Minibinder variants against a haloacid dehalogenase domain hydrolase

The target was a type 3 haloacid dehalogenase domain hydrolase from Ruminococcus, or possibly one domain of it. Its site consisted mostly of loops and strands, with part of a helix, and mixed basic and polar side chains with small nonpolar patches.

Target sequence: MRKILIASDLDNTLIHSYKHRREGDICVELLNGAEQGFMSAKVCSHLSSLPENVELVPLTTRSVAQFERIQLPEGCYTRAITTNGAILIENGIQNEEWRNREKRYADELMPLMEKLRAELDGNEKLNVVRIVDEMYLYISCAKPEYVDEFMDRYGKLTELDVMPSGRKIYFLPPDITKGRALKRLAQGESGAFIIAAGDSTIDLPMLEEADHAIIPEALDPLLKNPNRSVFKGDGDFAEFVVDTLLDKCKE

Starting minibinder, 65 residues: QKPEAWDVTVDEARALIREHALGPPKDVNGSETYRLKIDGQSYALVYVDTPDDSWRLWKLTPEQV

All structures and effects on binding here were computed, so they are plausible estimates and not measurements. Each variant was made from the best design so far, called the parent. Changes always refer to the binder, and the residues they contacted belong to the target.

The first variant combined Lys2His, Arg56Asn and Trp58Ser. Lys2 had no stable partner. On the binder's fifth strand, Arg56 hydrogen-bonded to target Tyr18 and Gln36, while Trp58 lay against Leu31, Asn32 and Ala34. This binder was predicted to underperform the parent. His2 and Asn56 held no lasting contacts and Ser58 only grazed Asn32, suggesting that the short strand side chains could not reach across this patch.

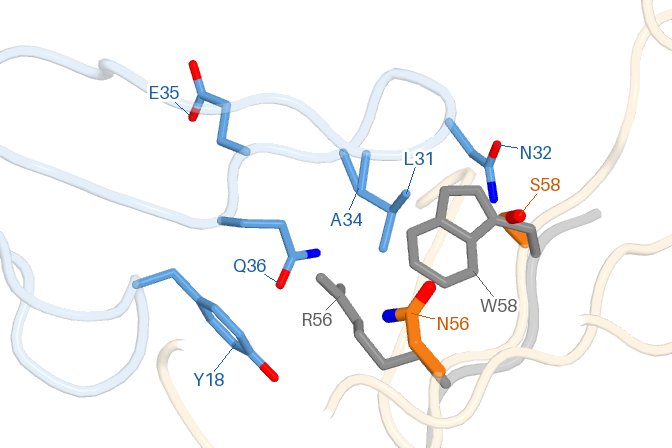
Trp58Ser and Arg56Asn near target Tyr18, Leu31, Asn32 and Gln36, with old side chains gray, new ones orange and target residues blue. Only one of the repeated predictions is pictured each time, with dashes for its possible hydrogen bonds; only those that persist from model to model count as bonds in the text.

Val10Gln changed a residue in the first helix that rested on target Ala142. The binder was now expected to bind more readily, and it became the parent. Gln10 kept that contact and added a hydrogen bond to target Asn127. Its longer, polar side chain probably accounted for the gain, although binder Ser54 and Trp55 lost hydrogen bonds.

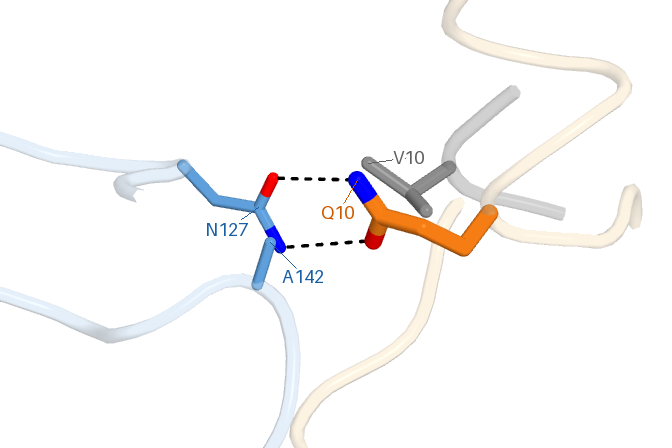
Val10Gln beside target Asn127 and Ala142.

Glu32Ile replaced a third-strand acid that leaned on target Val128. Predicted binding held steady, and the parent was kept. Ile32 covered the same valine, while binder Asp27 and the Gly30 backbone picked up target Arg130. Either side chain apparently supplied enough carbon surface for Val128.

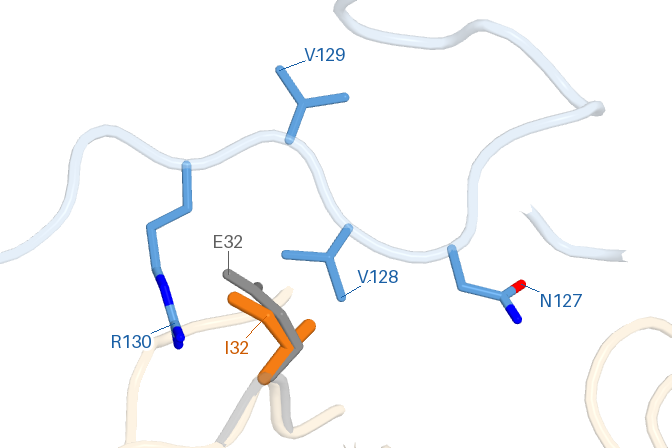
Glu32Ile with target Val128 and Arg130.

Trp55His, Arg56Met and Trp58Arg altered the fifth strand, where Trp55 touched target Asn127, Arg56 engaged Tyr18 and Gln36, and Trp58 covered Leu31, Asn32 and Ala34. This binder fell far short of the parent in modelled binding. His55 stayed on Asn127, but Met56 moved to Ala34 and Arg58 retained only Asn32. Losing both the arginine's contacts and the aromatic cover was a likely cause, though no change was isolated.

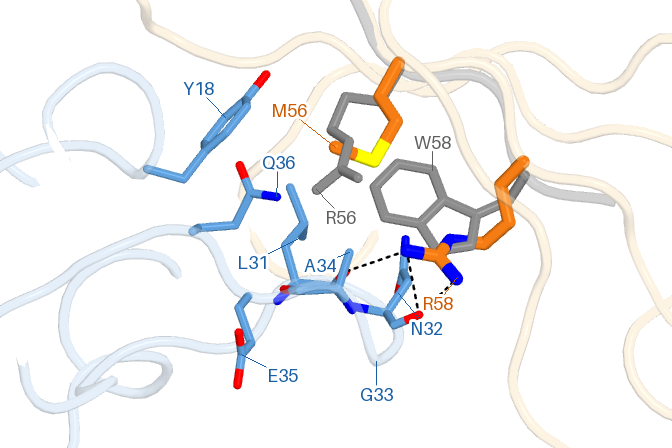
Trp58Arg and Arg56Met among target Tyr18, Leu31, Asn32, Ala34 and Gln36.

Gln10Val and Arg14Lys came together in the first helix. Gln10 contacted target Asn127 and Ala142, and Arg14 hydrogen-bonded to the Glu124 backbone. The variant was predicted to bind as before and was not adopted. Val10 kept only Ala142, Lys14 found the Leu126 backbone, and binder Thr50 and Pro51 gained contacts. Those gains may have offset the loss of the glutamine's hydrogen bond.

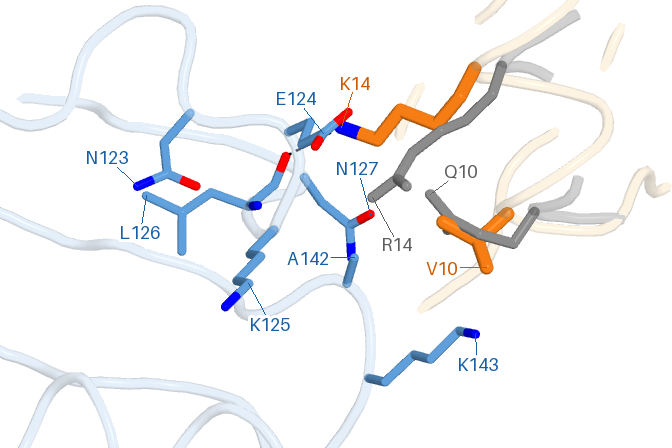
Arg14Lys and Gln10Val near target Glu124, Leu126, Asn127 and Ala142.

The next variant carried Arg14Lys, Asp27Asn and Tyr47Ile. Arg14 bonded to the target's Glu124 backbone, and Asp27, on the second strand, brushed Arg130. Tyr47, on the fourth, lay over Asn127 and Val128 and hydrogen-bonded to Ser140. Computed binding deteriorated. Lys14 bonded to Asn127, Asn27 rested on Arg130, and Ile47 kept the packing but lost Ser140. Since Lys14 had appeared in a neutral variant, the missing tyrosine was a reasonable suspect.

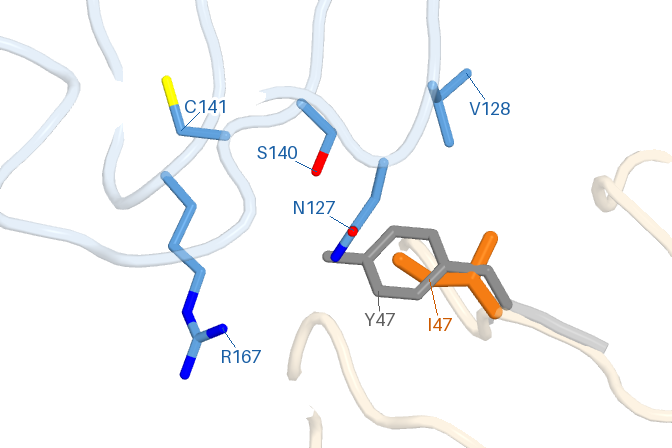
Tyr47Ile against target Asn127, Val128 and Ser140.

Glu32Asp and Tyr47Asn shortened two side chains that met target Val128, the tyrosine also reaching Asn127 and Ser140. This binder was expected to underperform the parent. Asp32 formed a salt bridge with Arg130, but Asn47 only skimmed Asn127 and Val128, and binder Asp53 lost its bridge to Lys168. This again suggested that position 47 benefited from the reach and breadth of tyrosine.

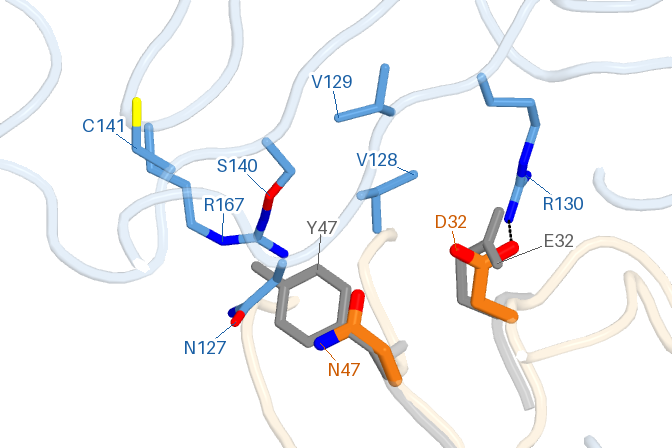
Tyr47Asn and Glu32Asp with target Asn127, Val128, Arg130 and Ser140.

Pro3Ile changed a loop residue near the binder's amino terminus that sat against target Gly33 and Ala34. The variant was modelled to bind as readily as the parent, which stayed in place. Ile3 made the same contacts, so this small patch seemed to accept either nonpolar side chain.

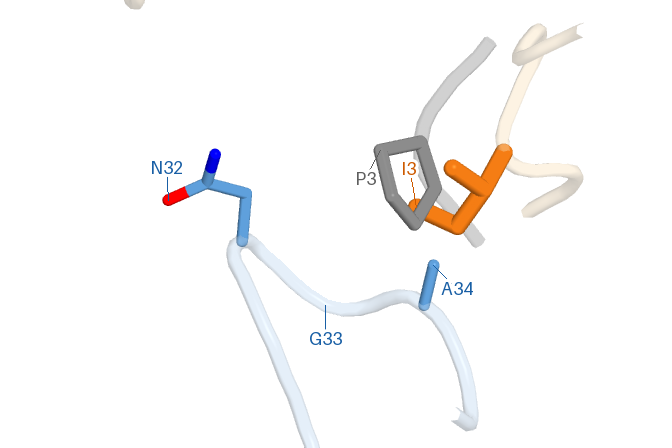
Pro3Ile beside target Gly33 and Ala34.

Pro3Ile was then combined with Gln10Met and Gly30Pro. Pro3 touched target Gly33 and Ala34, Gln10 met Asn127 and Ala142, and the loop residue Gly30 hydrogen-bonded through its backbone to Gln66. Predicted binding deteriorated sharply, and the binder could not be placed reliably on the target. Ile3 had been harmless alone, which pointed to the other changes. Proline cannot adopt many backbone shapes open to glycine and may have distorted the loop, but Met10 could also have contributed.

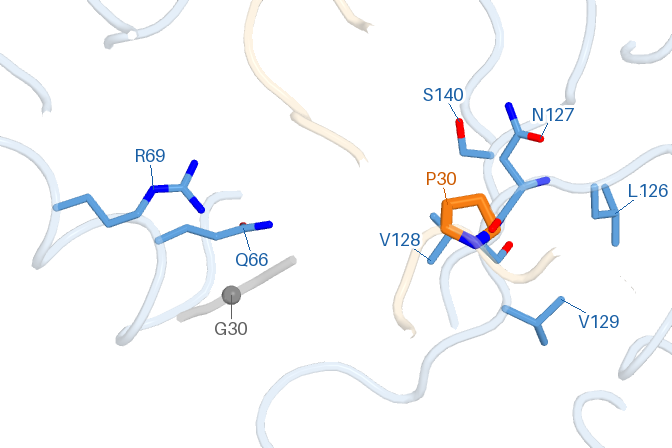
Gly30Pro, laid onto the parent's pose, near target Gln66 and Arg69.

Asp49Trp and Arg56Trp replaced two charged residues. Asp49, in the loop after the fourth strand, formed a salt bridge with target Arg130 and hydrogen-bonded to Gln66, Tyr138 and, through its backbone, Lys168. Arg56 engaged Tyr18 and Gln36. This binder was predicted to trail the parent by a wide margin, and no dependable binding arrangement emerged. A bulky indole probably could not stand in for a small carboxylate in that polar network, although Trp56 may have shared the blame.

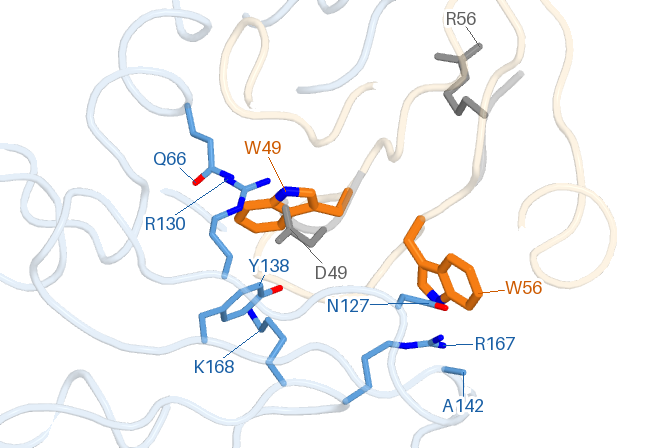
Asp49Trp and Arg56Trp, shown with target Gln66, Arg130, Tyr138 and Lys168.

Asp27Glu was paired with Pro51Leu. Asp27 lightly touched target Arg130, and the loop residue Pro51 rested on Asp11 and Ser17. The binder was now computed to bind more readily, and both changes were carried forward. Leu51 extended the packing to Ile15 and His16 and made backbone hydrogen bonds to Asp11 and Asn12, whereas Glu27 remained peripheral. Leucine offers a larger nonpolar surface and the backbone NH that proline lacks, making it the likelier contributor, though it was not tested alone.

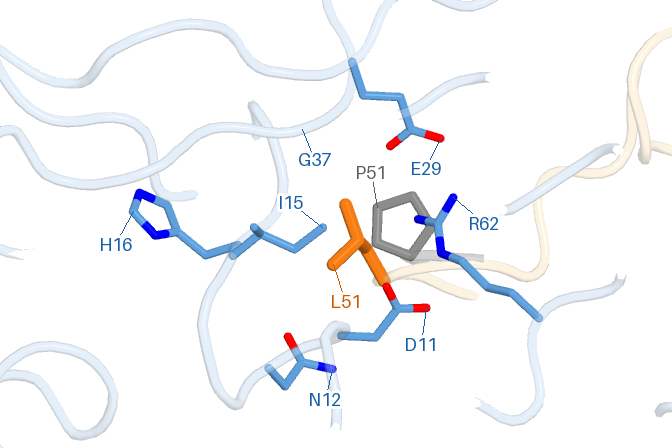
Pro51Leu among target Asp11, Asn12, Ile15 and His16.

Ser31Asn, Asp49Ile and Asp53Gln followed. Ser31, on the third strand, hydrogen-bonded to target Arg69, Asp49 held its network around Arg130, and Asp53 formed salt bridges from the same loop to Arg167 and Lys168. Modelled binding fell steeply, leaving the binder's position uncertain. Removing both acids from a loop that faced so much positive charge was the most plausible explanation.

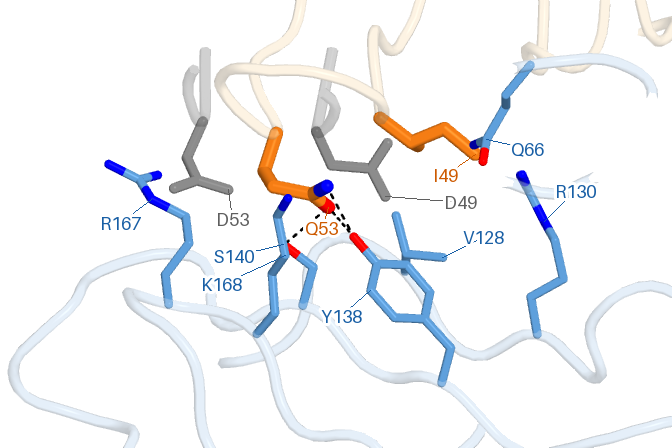
Asp53Gln and Asp49Ile with target Arg130, Tyr138, Arg167 and Lys168.

Another variant combined Glu27Asp, Asn29Ile and Ser31Trp. Glu27 grazed target Ser63, Ala65 and Arg130, the loop residue Asn29 bonded to Asn32, and both its backbone and Ser31 bonded to Arg69. This binder was expected to underperform the parent badly. Asp27 still brushed Arg130, Ile29 kept only the backbone bond, and Trp31 pressed on target Leu31 and Arg69 without a hydrogen bond. Binder Leu51 also lost its backbone bonds, so the large ring may have shifted how the binder sat.

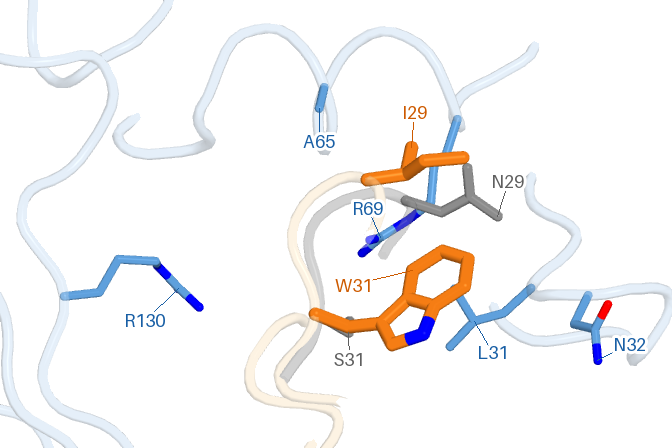
Asn29Ile and Ser31Trp near target Leu31, Asn32 and Arg69.

Glu32Leu removed an acid that, in this parent, formed a salt bridge with target Arg130. The variant was predicted to bind as before and was set aside. Leu32 made only glancing contact with Asn127 and Val128. Binder Asp49 also lost its bridge to Arg130, but Glu27 gained one, which suggested that nearby acids could substitute for each other there.

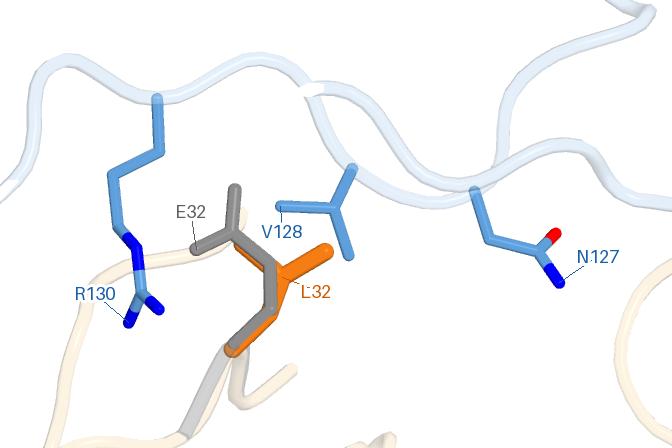
Glu32Leu beside target Asn127, Val128 and Arg130.

Pro3Gln and Arg14Asp changed the proline on target Gly33 and Ala34 and the arginine bonded to Asn127 and the backbones of Glu124 and Leu126. This binder matched the parent in computed binding and did not replace it. Gln3 kept only faint contacts and Asp14 had no stable ones. Either the old contacts mattered little, or new ones from binder Glu27 and Arg56 compensated.

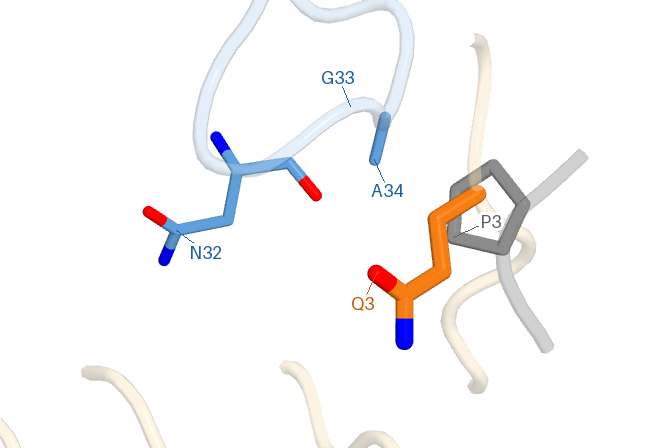
Pro3Gln with target Asn32, Gly33 and Ala34.

Gln10Asp, Ser31Asn and Trp58Phe were tried together. Gln10 met target Asn127 and Ala142, Ser31 bonded to Arg69, and Trp58 covered Leu31, Asn32 and Ala34 while bonding to the Asn32 backbone. The variant was expected to bind about as readily, so the parent stayed. Asp10 made only light contacts, Asn31 kept the Arg69 bond, and Phe58 covered the same patch without a hydrogen bond. Aromatic packing therefore seemed to be the main role of position 58.

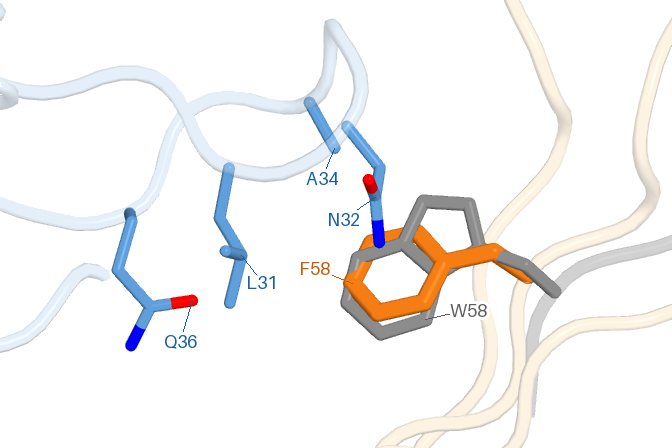
Trp58Phe against target Leu31, Asn32 and Ala34.

Asn29Met, Glu32Lys and Val48Phe came next. Asn29 bonded to target Asn32 and Arg69, Glu32 paired with Arg130, and Val48, on the fourth strand, skimmed Leu31 and Gln36. Predicted binding held steady, and none was kept. Met29 lay against Leu31 and Arg69, Lys32 bonded to the Asn127 backbone, and Phe48 reached Tyr18 and Gln36. Binder Glu27 again took over Arg130, and the added packing may have balanced the hydrogen bonds that were lost.

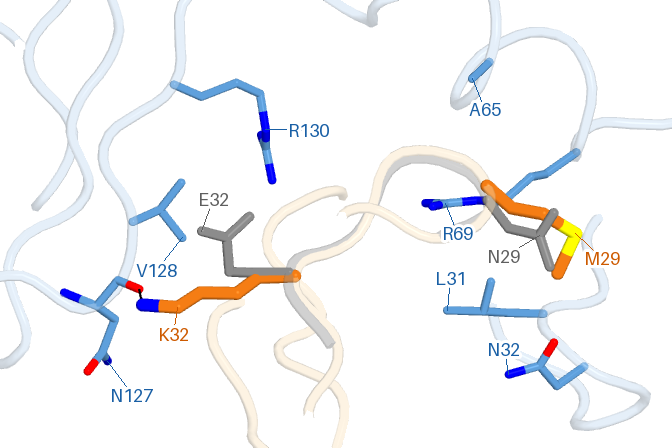
Asn29Met and Glu32Lys near target Leu31, Arg69, Asn127 and Arg130.

Ala5Val, Glu27Val and Glu32Asp spanned the first three strands. Ala5 had no lasting contact, Glu27 grazed target Ser63, Ala65 and Arg130, and Glu32 bridged to Arg130. This binder was predicted to outbind the parent and replaced it. Val5 just reached Ala34, Val27 brushed Arg130, and Asp32 kept the salt bridge, which hardly explained the gain. It may have come indirectly, through new hydrogen bonds from binder Asp52 to His20, Asp53 to Ser140 and Arg56 to the Glu35 backbone.

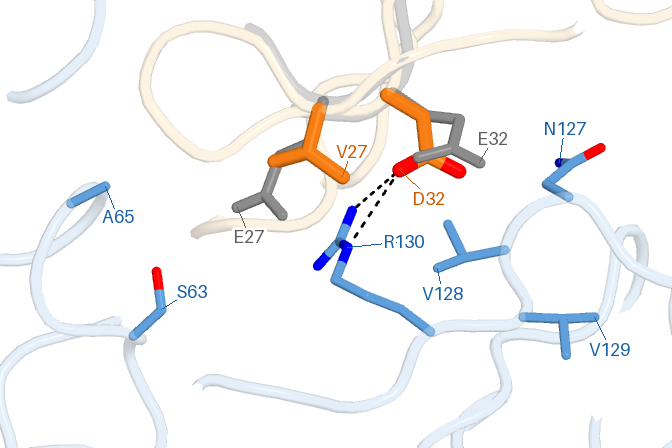
Glu32Asp and Glu27Val with target Ser63, Ala65, Val128 and Arg130.

That variant was the best overall, with a confidently modelled interface and far better predicted binding than the start. It differed from the start by Ala5Val, Val10Gln, Asp27Val, Glu32Asp and Pro51Leu.

Final sequence: QKPEVWDVTQDEARALIREHALGPPKVVNGSDTYRLKIDGQSYALVYVDTLDDSWRLWKLTPEQV

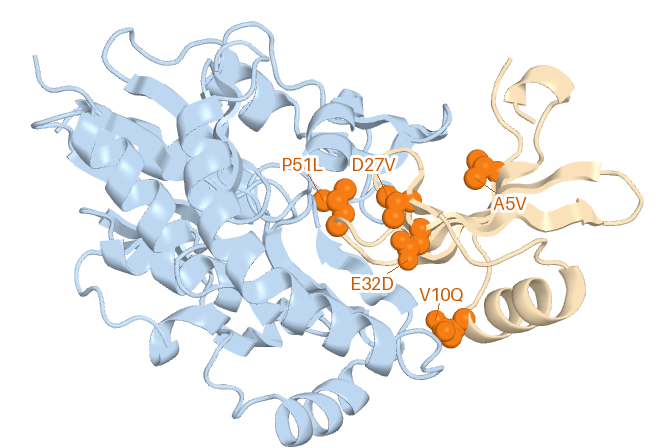
The whole final complex, with the target pale blue, the binder pale orange and side chains that differ from the start as orange spheres.

The predictions favored an acidic binder loop, with Asp49 and Asp53 facing target Arg130, Arg167 and Lys168, and Leu51 offering both backbone and nonpolar side chain to the target loop from Asp11 to Ser17. On the flanking strands they favored tyrosine at 47 over target Asn127 and Val128, arginine at 56 against Tyr18 and Gln36, and an aromatic ring at 58 over Leu31 and Ala34. Glycine at 30 and a compact hydrogen-bonding residue at 31 suited the target helix bearing Gln66 and Arg69. Glutamine at 10 helped on its own but was replaceable in some combinations, while positions 3, 14 and 32 tolerated varied chemistry.

Most of these preferences were inferred from grouped changes. With that caution, the predictions argued against replacing the loop acids with neutral or bulky residues, shrinking Tyr47, stripping Arg56 and the ring at 58 together, and placing proline at 30 or tryptophan at 31.